# Mutating a nanobody against a Rhodococcus ANTAR domain-containing protein

Target, an ANTAR domain-containing protein from Rhodococcus: MSDSQRTQIDIGVGILVGLCGYSPDEAFAELTAFAHRHKVGLISTTKALTLLAQTAPTTAGIENSATEAARLRWHSILQRADPQIIEHAA

Starting nanobody, numbered sequentially along the chain: QVKLEESGGGLVQAGGSLRLSCAASGSTSSISYVGWFRQAPGKEREFVADILLSRGIPYYADSVKGRFTIYRDNYKNTVYLQMNSLKPEDTAVYYCNALSRYSIEGYWGQGTQVTVSS

This is the structural model for those sequences.
């Protein structure tokens, strides 16, 4: 595993630590379980999570099985962390 | 190393229930997730459910959500899959899988057959 790949994994770990309150070991475990469930690579998983966590609208057009799965898994958690998202009780 | 032993499979009528068990032995302290995959003849192995052991947080495939429940025994190295409202399409060999810090492919059991008759 290259140093750039390790850095990308650490970014994903940090995102999950901050949003889910996981320990670093738990965050890593979630990333590997996600990769395993969806038959995708660990690096693709961390890139997908990082893209989803960015607040700017993505115009990159990056769509693959990992980004779709990440959206389904983590989108609601990421929306609760965004202070600009206002939930109206109906 | 880690050894996984599945049990609880069998033949059941549609609408029935089974409980699968996955008992882990060996170097189990590094195991983070335990889960279940299944494989029907001629099909790819597919994810069913898993659980984060440290927090007891389950995750389910859409096809089993609401019918299957995964849970851990807090006092044993055992994870259970309660399967309710079984359908013929649930027929498969069910494999226990454990993920650890040391292997992203994890450890696999030998499988237990579940057959749901109509």
């Amino acid at each position: 595993m290259s140093d750039s790949q390790r850095t990308q994994i650490d970014i994903g770990v940090g995102i999950l630590v901050g949003l889910c309150g996981y320990s670093p070991d738990e965050a890593f475990a979630e990333l590997t379980a996600f990769a395993h469930r969806h038959k995708v690579g660990l690096i693709s998983t961390t890139k997908a999570l990082t893209l989803l966590a960015q607040t700017a609208p993505t115009t990159a057009g990056i769509e693959n099985s990992a980004t779709e799965a990440a959206r389904l898994r983590w989108h609601s958690i990421l929306q609760r962390a965004d202070p600009q998202i206002i939930e109206h009780a109906a | 190393q880690v050894k996984l032993e599945e049990s609880g499979g069998g033949l059941v009528q549609a609408g029935g229930s089974l409980r699968l068990s996955c008992a882990a032995s060996g170097s189990t302290s590094s195991i983070s997730y335990v889960g279940w995959f299944r494989q029907a003849p001629g099909k790819e192995r597919e994810f069913v459910a898993d659980i984060l052991l440290s927090r007891g947080i389950p995750y389910y495939a859409d096809s089993v959500k609401g019918r299957f429940t995964i849970y851990r025994d807090n006092y044993k190295n055992t994870v259970y899959l309660q399967m309710n409202s079984l359908k013929p399409e649930d027929t498969a060999v069910y494999y226990c899988n454990a993920l650890s810090r040391y292997s992203i492919e994890g450890y696999w059991g030998q499988g237990t057959q579940v057959t749901v008759s109509s």

All structures and binding changes described here were computed from modelled interfaces, not measured.

## D50E/Y59W

D50E/Y59W was predicted to weaken binding greatly. In the starting binder's CDR2, D50 formed a salt bridge with target R37, while Y59 lay against target R37 and R73. The mutant could not be placed reliably. A longer acid or a bulkier ring may have crowded R37, and the starting sequence remained the working design.

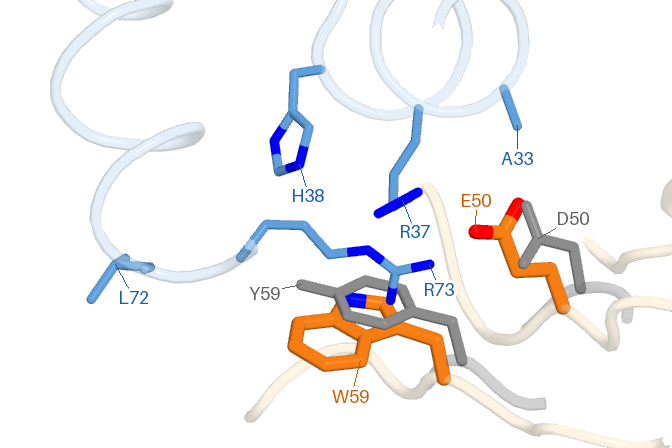
D50E and Y59W near target A33, R37 and R73, with old side chains gray, new ones orange and target residues blue. In every panel, a dashed line is a polar contact in that particular model; the text counts only contacts that most of the models share.

## S32R/D50E

S32R/D50E was also a far poorer predicted binder, with no dependable pose. Binder S32, in CDR1, had only grazed target A29. Both mutants so far contained E50, suggesting that negative charge alone was not enough beside target R37, although the large new arginine could also have interfered.

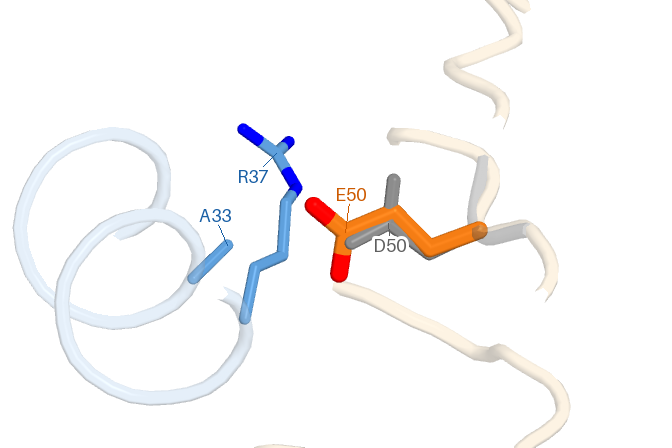
D50E beside target A33 and R37, overlaid on the earlier pose.

## N97Q/G106N

N97Q/G106N, both in CDR3, was predicted to strengthen binding and became the working design. Binder Q97 kept the hydrogen bond that N97 had made to target H36, but not its packing. N106 packed against H36 where glycine had made no steady contact, while framework W108 lost touch with it. The two amides may have fitted the histidine better, though their contributions could not be separated.

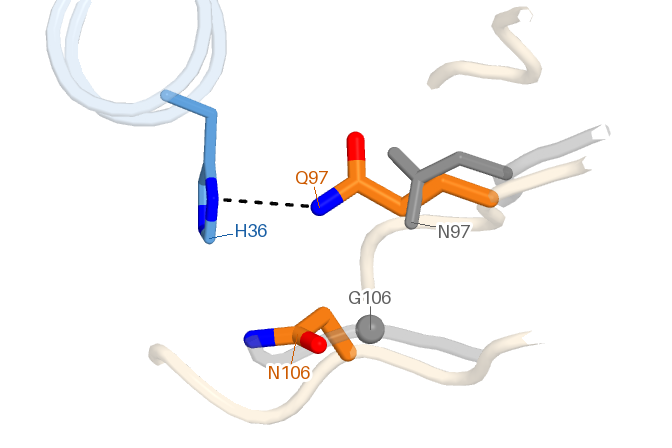
N97Q and G106N around target H36.

## Y33V/Y59Q

Y33V/Y59Q left predicted binding about the same and was not kept. In CDR1, binder Y33 had covered target A29, E30 and A33 and hydrogen-bonded to E30 and R37. Valine retained only the two alanines. Binder Q59 reached target R73 as well as R37, whereas Y59 in the working design touched only R37, and binder L99 gained contact with target T32. Gains may have offset losses, or the tyrosine's hydrogen bonds may have mattered little.

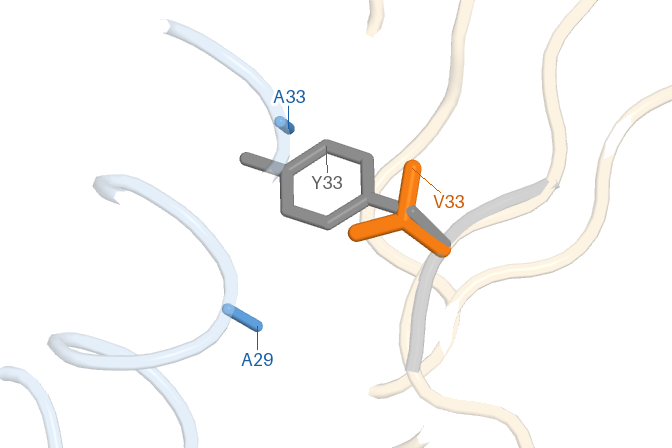
Y33V against target A29 and A33, with the old binder overlaid on the new pose.

## S32A/S100L

With S32A/S100L, predicted binding was essentially unchanged. Binder A32 brushed target A29 just as serine had. In CDR3, S100 had skimmed target F28, but leucine found no steady partner, and binder S54 lost its packing on target E26. The added hydrophobic surface apparently went unused, and neither mutation was carried forward.

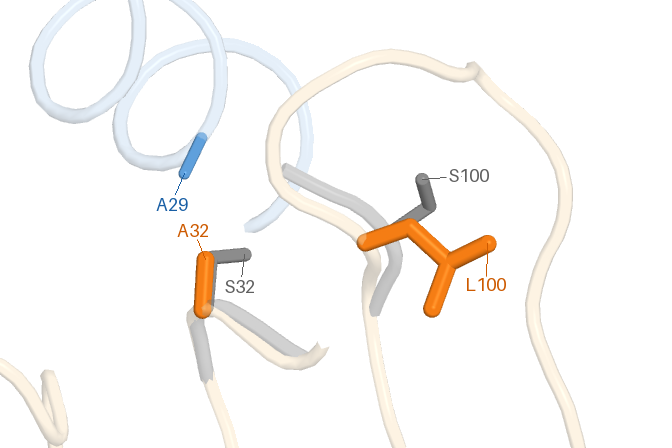
S32A and S100L with target A29, the old binder overlaid on the new pose.

## S54D/R101Q

S54D/R101Q was predicted to destabilize the complex severely, leaving no trustworthy pose. Binder S54 in CDR2 had hydrogen-bonded to target E26, and R101 in CDR3 had formed a salt bridge with target D25. Adding an acid and removing a positive charge probably both suited this acidic stretch of helix poorly.

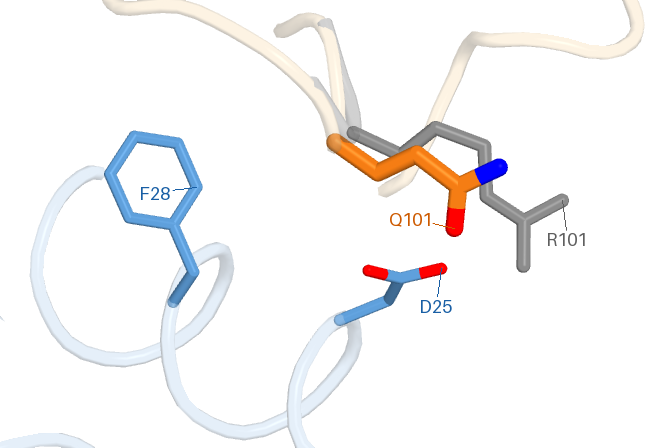
R101Q near target D25 and F28, overlaid on the earlier pose.

## Y33F/S100I

Y33F/S100I was predicted to boost binding and became the working design. Binder F33 preserved the ring's packing across target A29, E30 and A33, while giving up the hydroxyl's bonds to E30 and R37. I100 made no steady contact, losing serine's faint touch on target F28. A nonpolar ring plausibly suited the flat alanine patch, but isoleucine could also have helped by shaping CDR3.

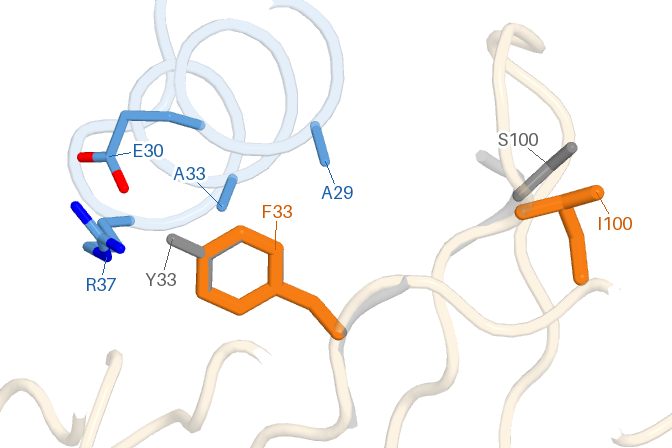
Y33F and S100I with target A29, E30, A33 and R37.

## D50R/S54A

Predicted binding was much weaker for D50R/S54A, whose position on the target was uncertain. The mutations put a positive charge where binder D50 had paired with target R37 and removed the hydroxyl that bonded to target E26. Repulsion between the arginines was a likely cause, possibly compounded by the lost hydrogen bond.

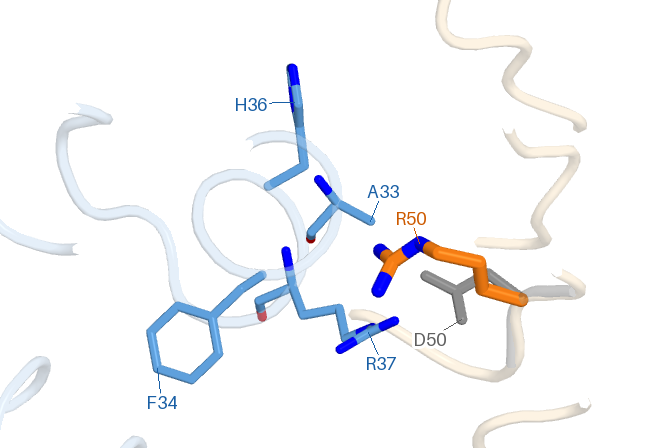
D50R near target A33, H36 and R37, overlaid on the earlier pose.

## F33N/S103Y

F33N/S103Y was predicted to diminish binding sharply. Binder N33 scarcely reached target A29 and A33, which phenylalanine had covered along with E30. In CDR3, Y103 stayed as marginal to target F28 and T32 as serine had been. New hydrogen bonds from binder Y102 to target D25 and binder N106 to target H36 apparently could not make up for the lost packing.

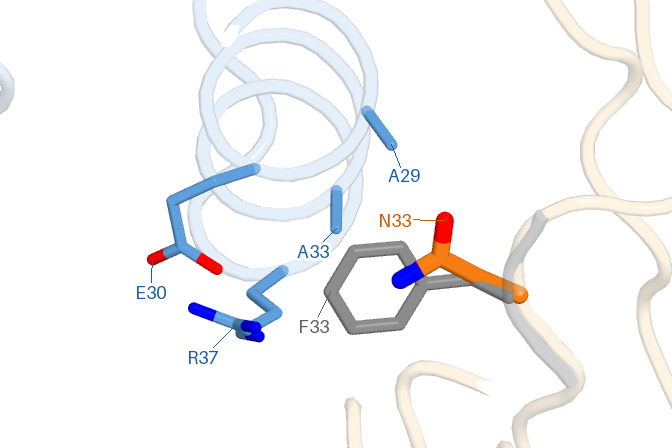
F33N facing target A29, E30, A33 and R37.

## R55N/I57Y

R55N/I57Y, both in CDR2, was a much poorer predicted binder. Binder R55 had hydrogen-bonded to the backbone of target G21, rested against Y22 and E26, and formed a salt bridge with E26. The short, neutral asparagine kept only a glancing contact with E26, and Y57 lost isoleucine's light touch on target Y22. Arginine's reach and charge seemed hard to replace.

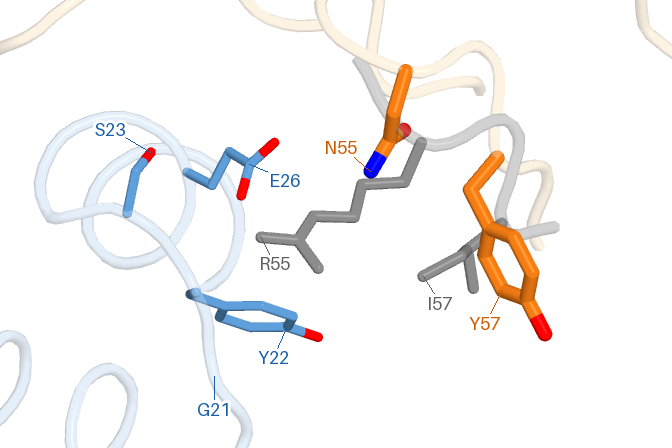
R55N and I57Y near target G21, Y22 and E26.

## F33L/L99F

F33L/L99F was predicted to weaken binding substantially. Binder L33 held on to target A33 but lost A29 and E30. In CDR3, F99 packed on target A33 and H36 as leucine had, and binder L52 gained contact with target E26. Poorer coverage of the helix at position 33 may have been responsible, though the larger ring at 99 could also have fitted badly.

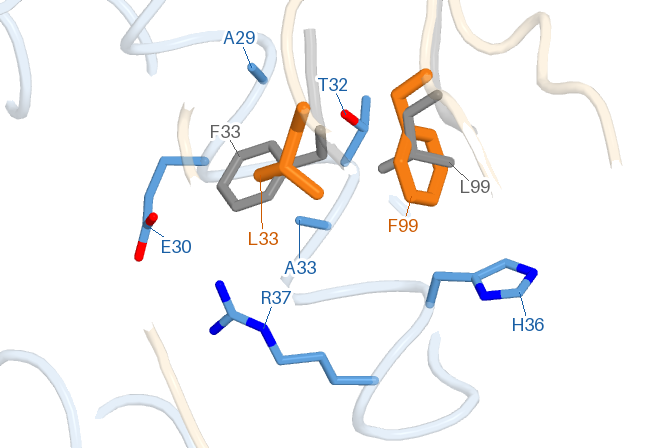
F33L and L99F along target A29, E30, A33 and H36.

## L99W/Y102L

L99W/Y102L was predicted to destabilize the complex greatly, and no convincing arrangement emerged. Binder L99 had sat against target A33 and H36, where tryptophan may have been too bulky. Binder Y102, also in CDR3, had packed on target D25 and hydrogen-bonded to its backbone, a bond that leucine's side chain could not supply.

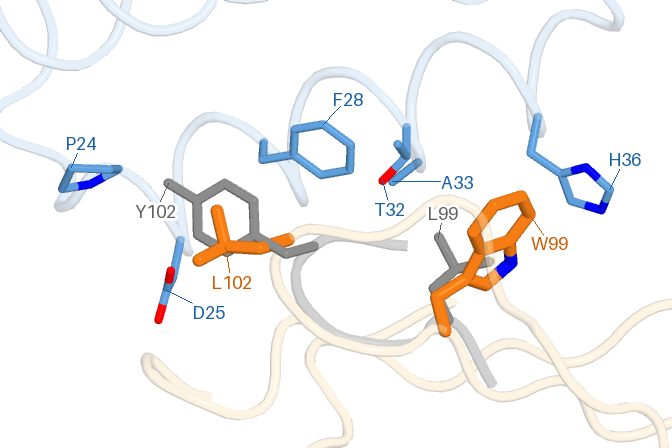
L99W and Y102L near target D25, F28, A33 and H36.

## S32D/D50N

Predicted binding fell steeply with S32D/D50N, which yielded no reliable pose. Asparagine at binder position 50 kept aspartate's size but lacked the charge for a salt bridge with target R37. D32 added an acid near target A29, on a helix already rich in acids. Either could have contributed.

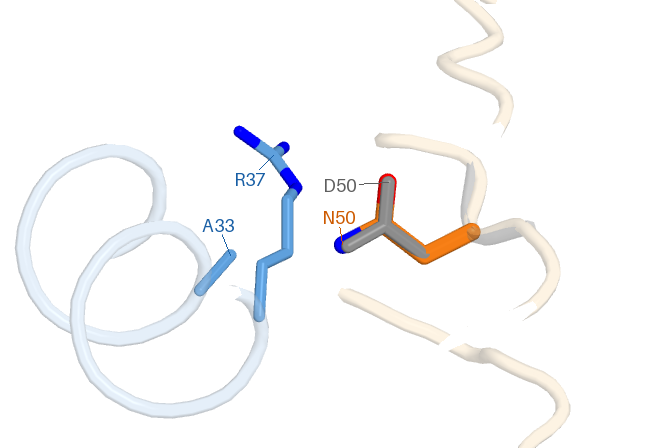
D50N beside target A33 and R37, overlaid on the earlier pose.

## Y59Q/Y102R

Y59Q/Y102R was predicted to stabilize the complex and became the working design. Binder Q59 packed on target R37 and R73, as tyrosine had in the preceding design. R102 kept the packing on target D25 and exchanged a backbone hydrogen bond for a salt bridge, joining binder R101 at that acid. This charge pairing was a plausible source of the gain, especially as Y59Q had appeared earlier in a neutral mutant, but neither mutation was tested alone.

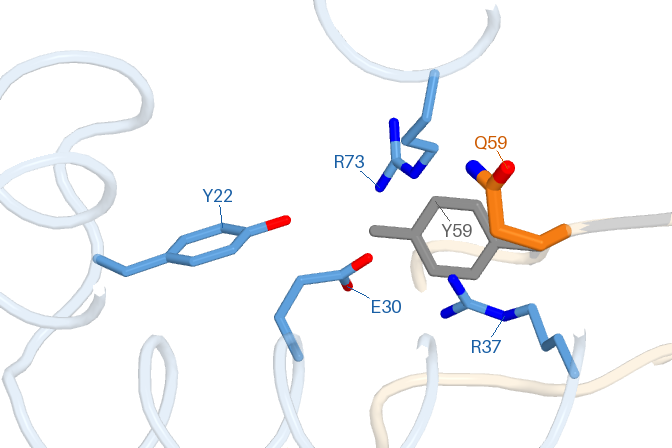
Y59Q with target Y22, E30, R37 and R73.

## D50S/S103N

D50S/S103N was predicted to diminish binding heavily and could not be positioned with confidence. Binder S103 had been peripheral, just brushing target F28 and T32, whereas D50S removed the charge paired with target R37. Every mutant that replaced D50 had fared badly, pointing to a need for both its charge and its length, although each carried a second mutation.

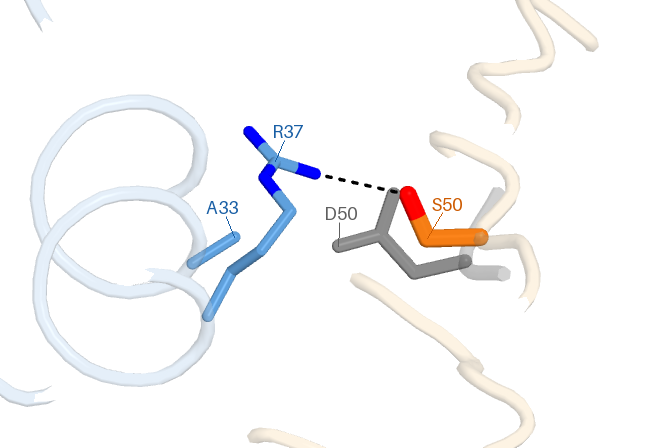
D50S near target A33 and R37.

## R55V/R102K

R55V/R102K was a far poorer predicted binder, without a settled pose. Valine at binder position 55 could offer neither arginine's hydrogen bond to target G21 nor its salt bridge to E26. Lysine at 102 preserved the charge that had paired with target D25, so the loss of R55 seemed the likelier cause, echoing R55N/I57Y.

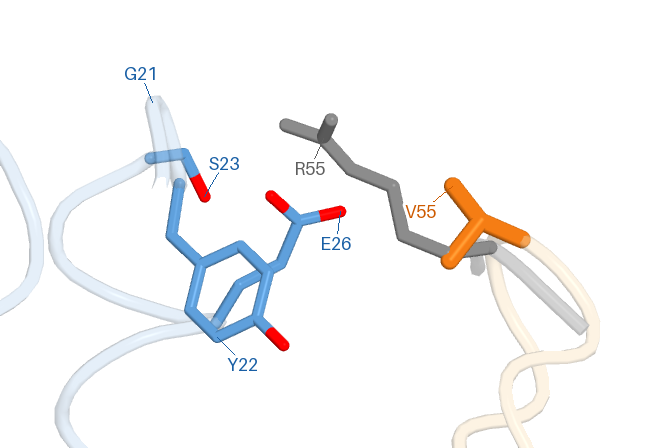
R55V near target G21, Y22 and E26, overlaid on the earlier pose.

## F33Q/S103W

Predicted binding was far weaker with F33Q/S103W. Binder Q33 packed only on target A33, losing A29 and E30. W103 merely grazed target F28 and no longer reached T32, while binder N106 gained a hydrogen bond to target H36. Like asparagine and leucine, glutamine lost the firm contact with A29 that even valine had kept, which may explain the decline.

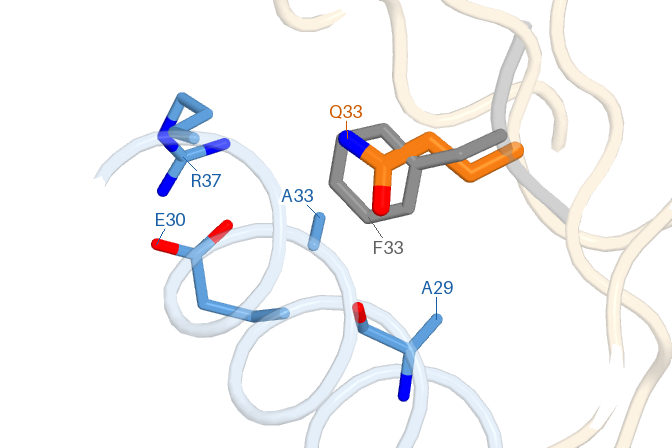
F33Q facing target A29, E30, A33 and R37.

## The final design and the target's preferences

The best design combined N97Q/G106N, Y33F/S100I and Y59Q/Y102R. It was a far better predicted binder than the starting nanobody, with a confidently modelled interface.

Final sequence: QVKLEESGGGLVQAGGSLRLSCAASGSTSSISFVGWFRQAPGKEREFVADILLSRGIPQYADSVKGRFTIYRDNYKNTVYLQMNSLKPEDTAVYYCQALIRRSIENYWGQGTQVTVSS

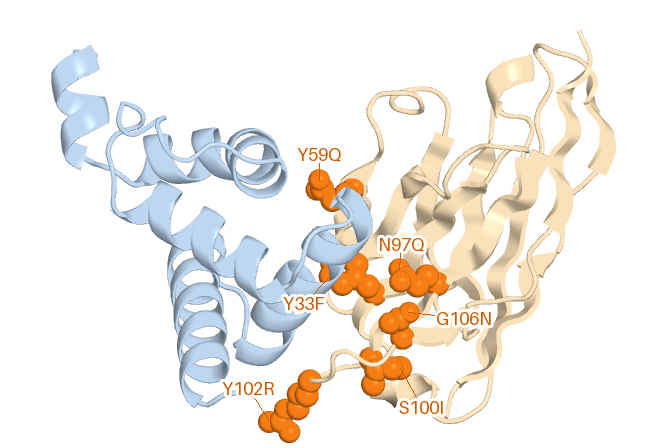
The final complex, with the target pale blue, the binder pale orange and the mutated side chains as orange spheres.

Because mutations came in pairs, preferences at single positions were inferred. The predictions favored matching the charges along one target helix. At its acidic end, binder R101 and R102 paired with target D25, while binder S54 and the long R55 engaged target E26. At its basic end, the short acid D50 paired with target R37, with binder Q59 and framework F47 packed against that arginine. Framework E44 and R45, never varied, held target K39 in the adjoining loop, and binder L52 rested on target Y22.

Between the charged ends, the predictions favored nonpolar side chains of suitable shape: binder F33 spanning target A29 and A33, and L99 against target A33 and H36. That histidine also took a hydrogen bond from binder Q97 and packing from framework F37. Binder I100 and N106 arrived in improved mutants but made no steady contact in the final model.

The predictions disfavored mutants that replaced D50 or R55, added acids or removed positive charge near target D25 and E26, put an aromatic ring at binder position 99, or loosened the hold of position 33 on target A29. Larger side chains at the peripheral binder positions 32 and 103 showed no predicted benefit.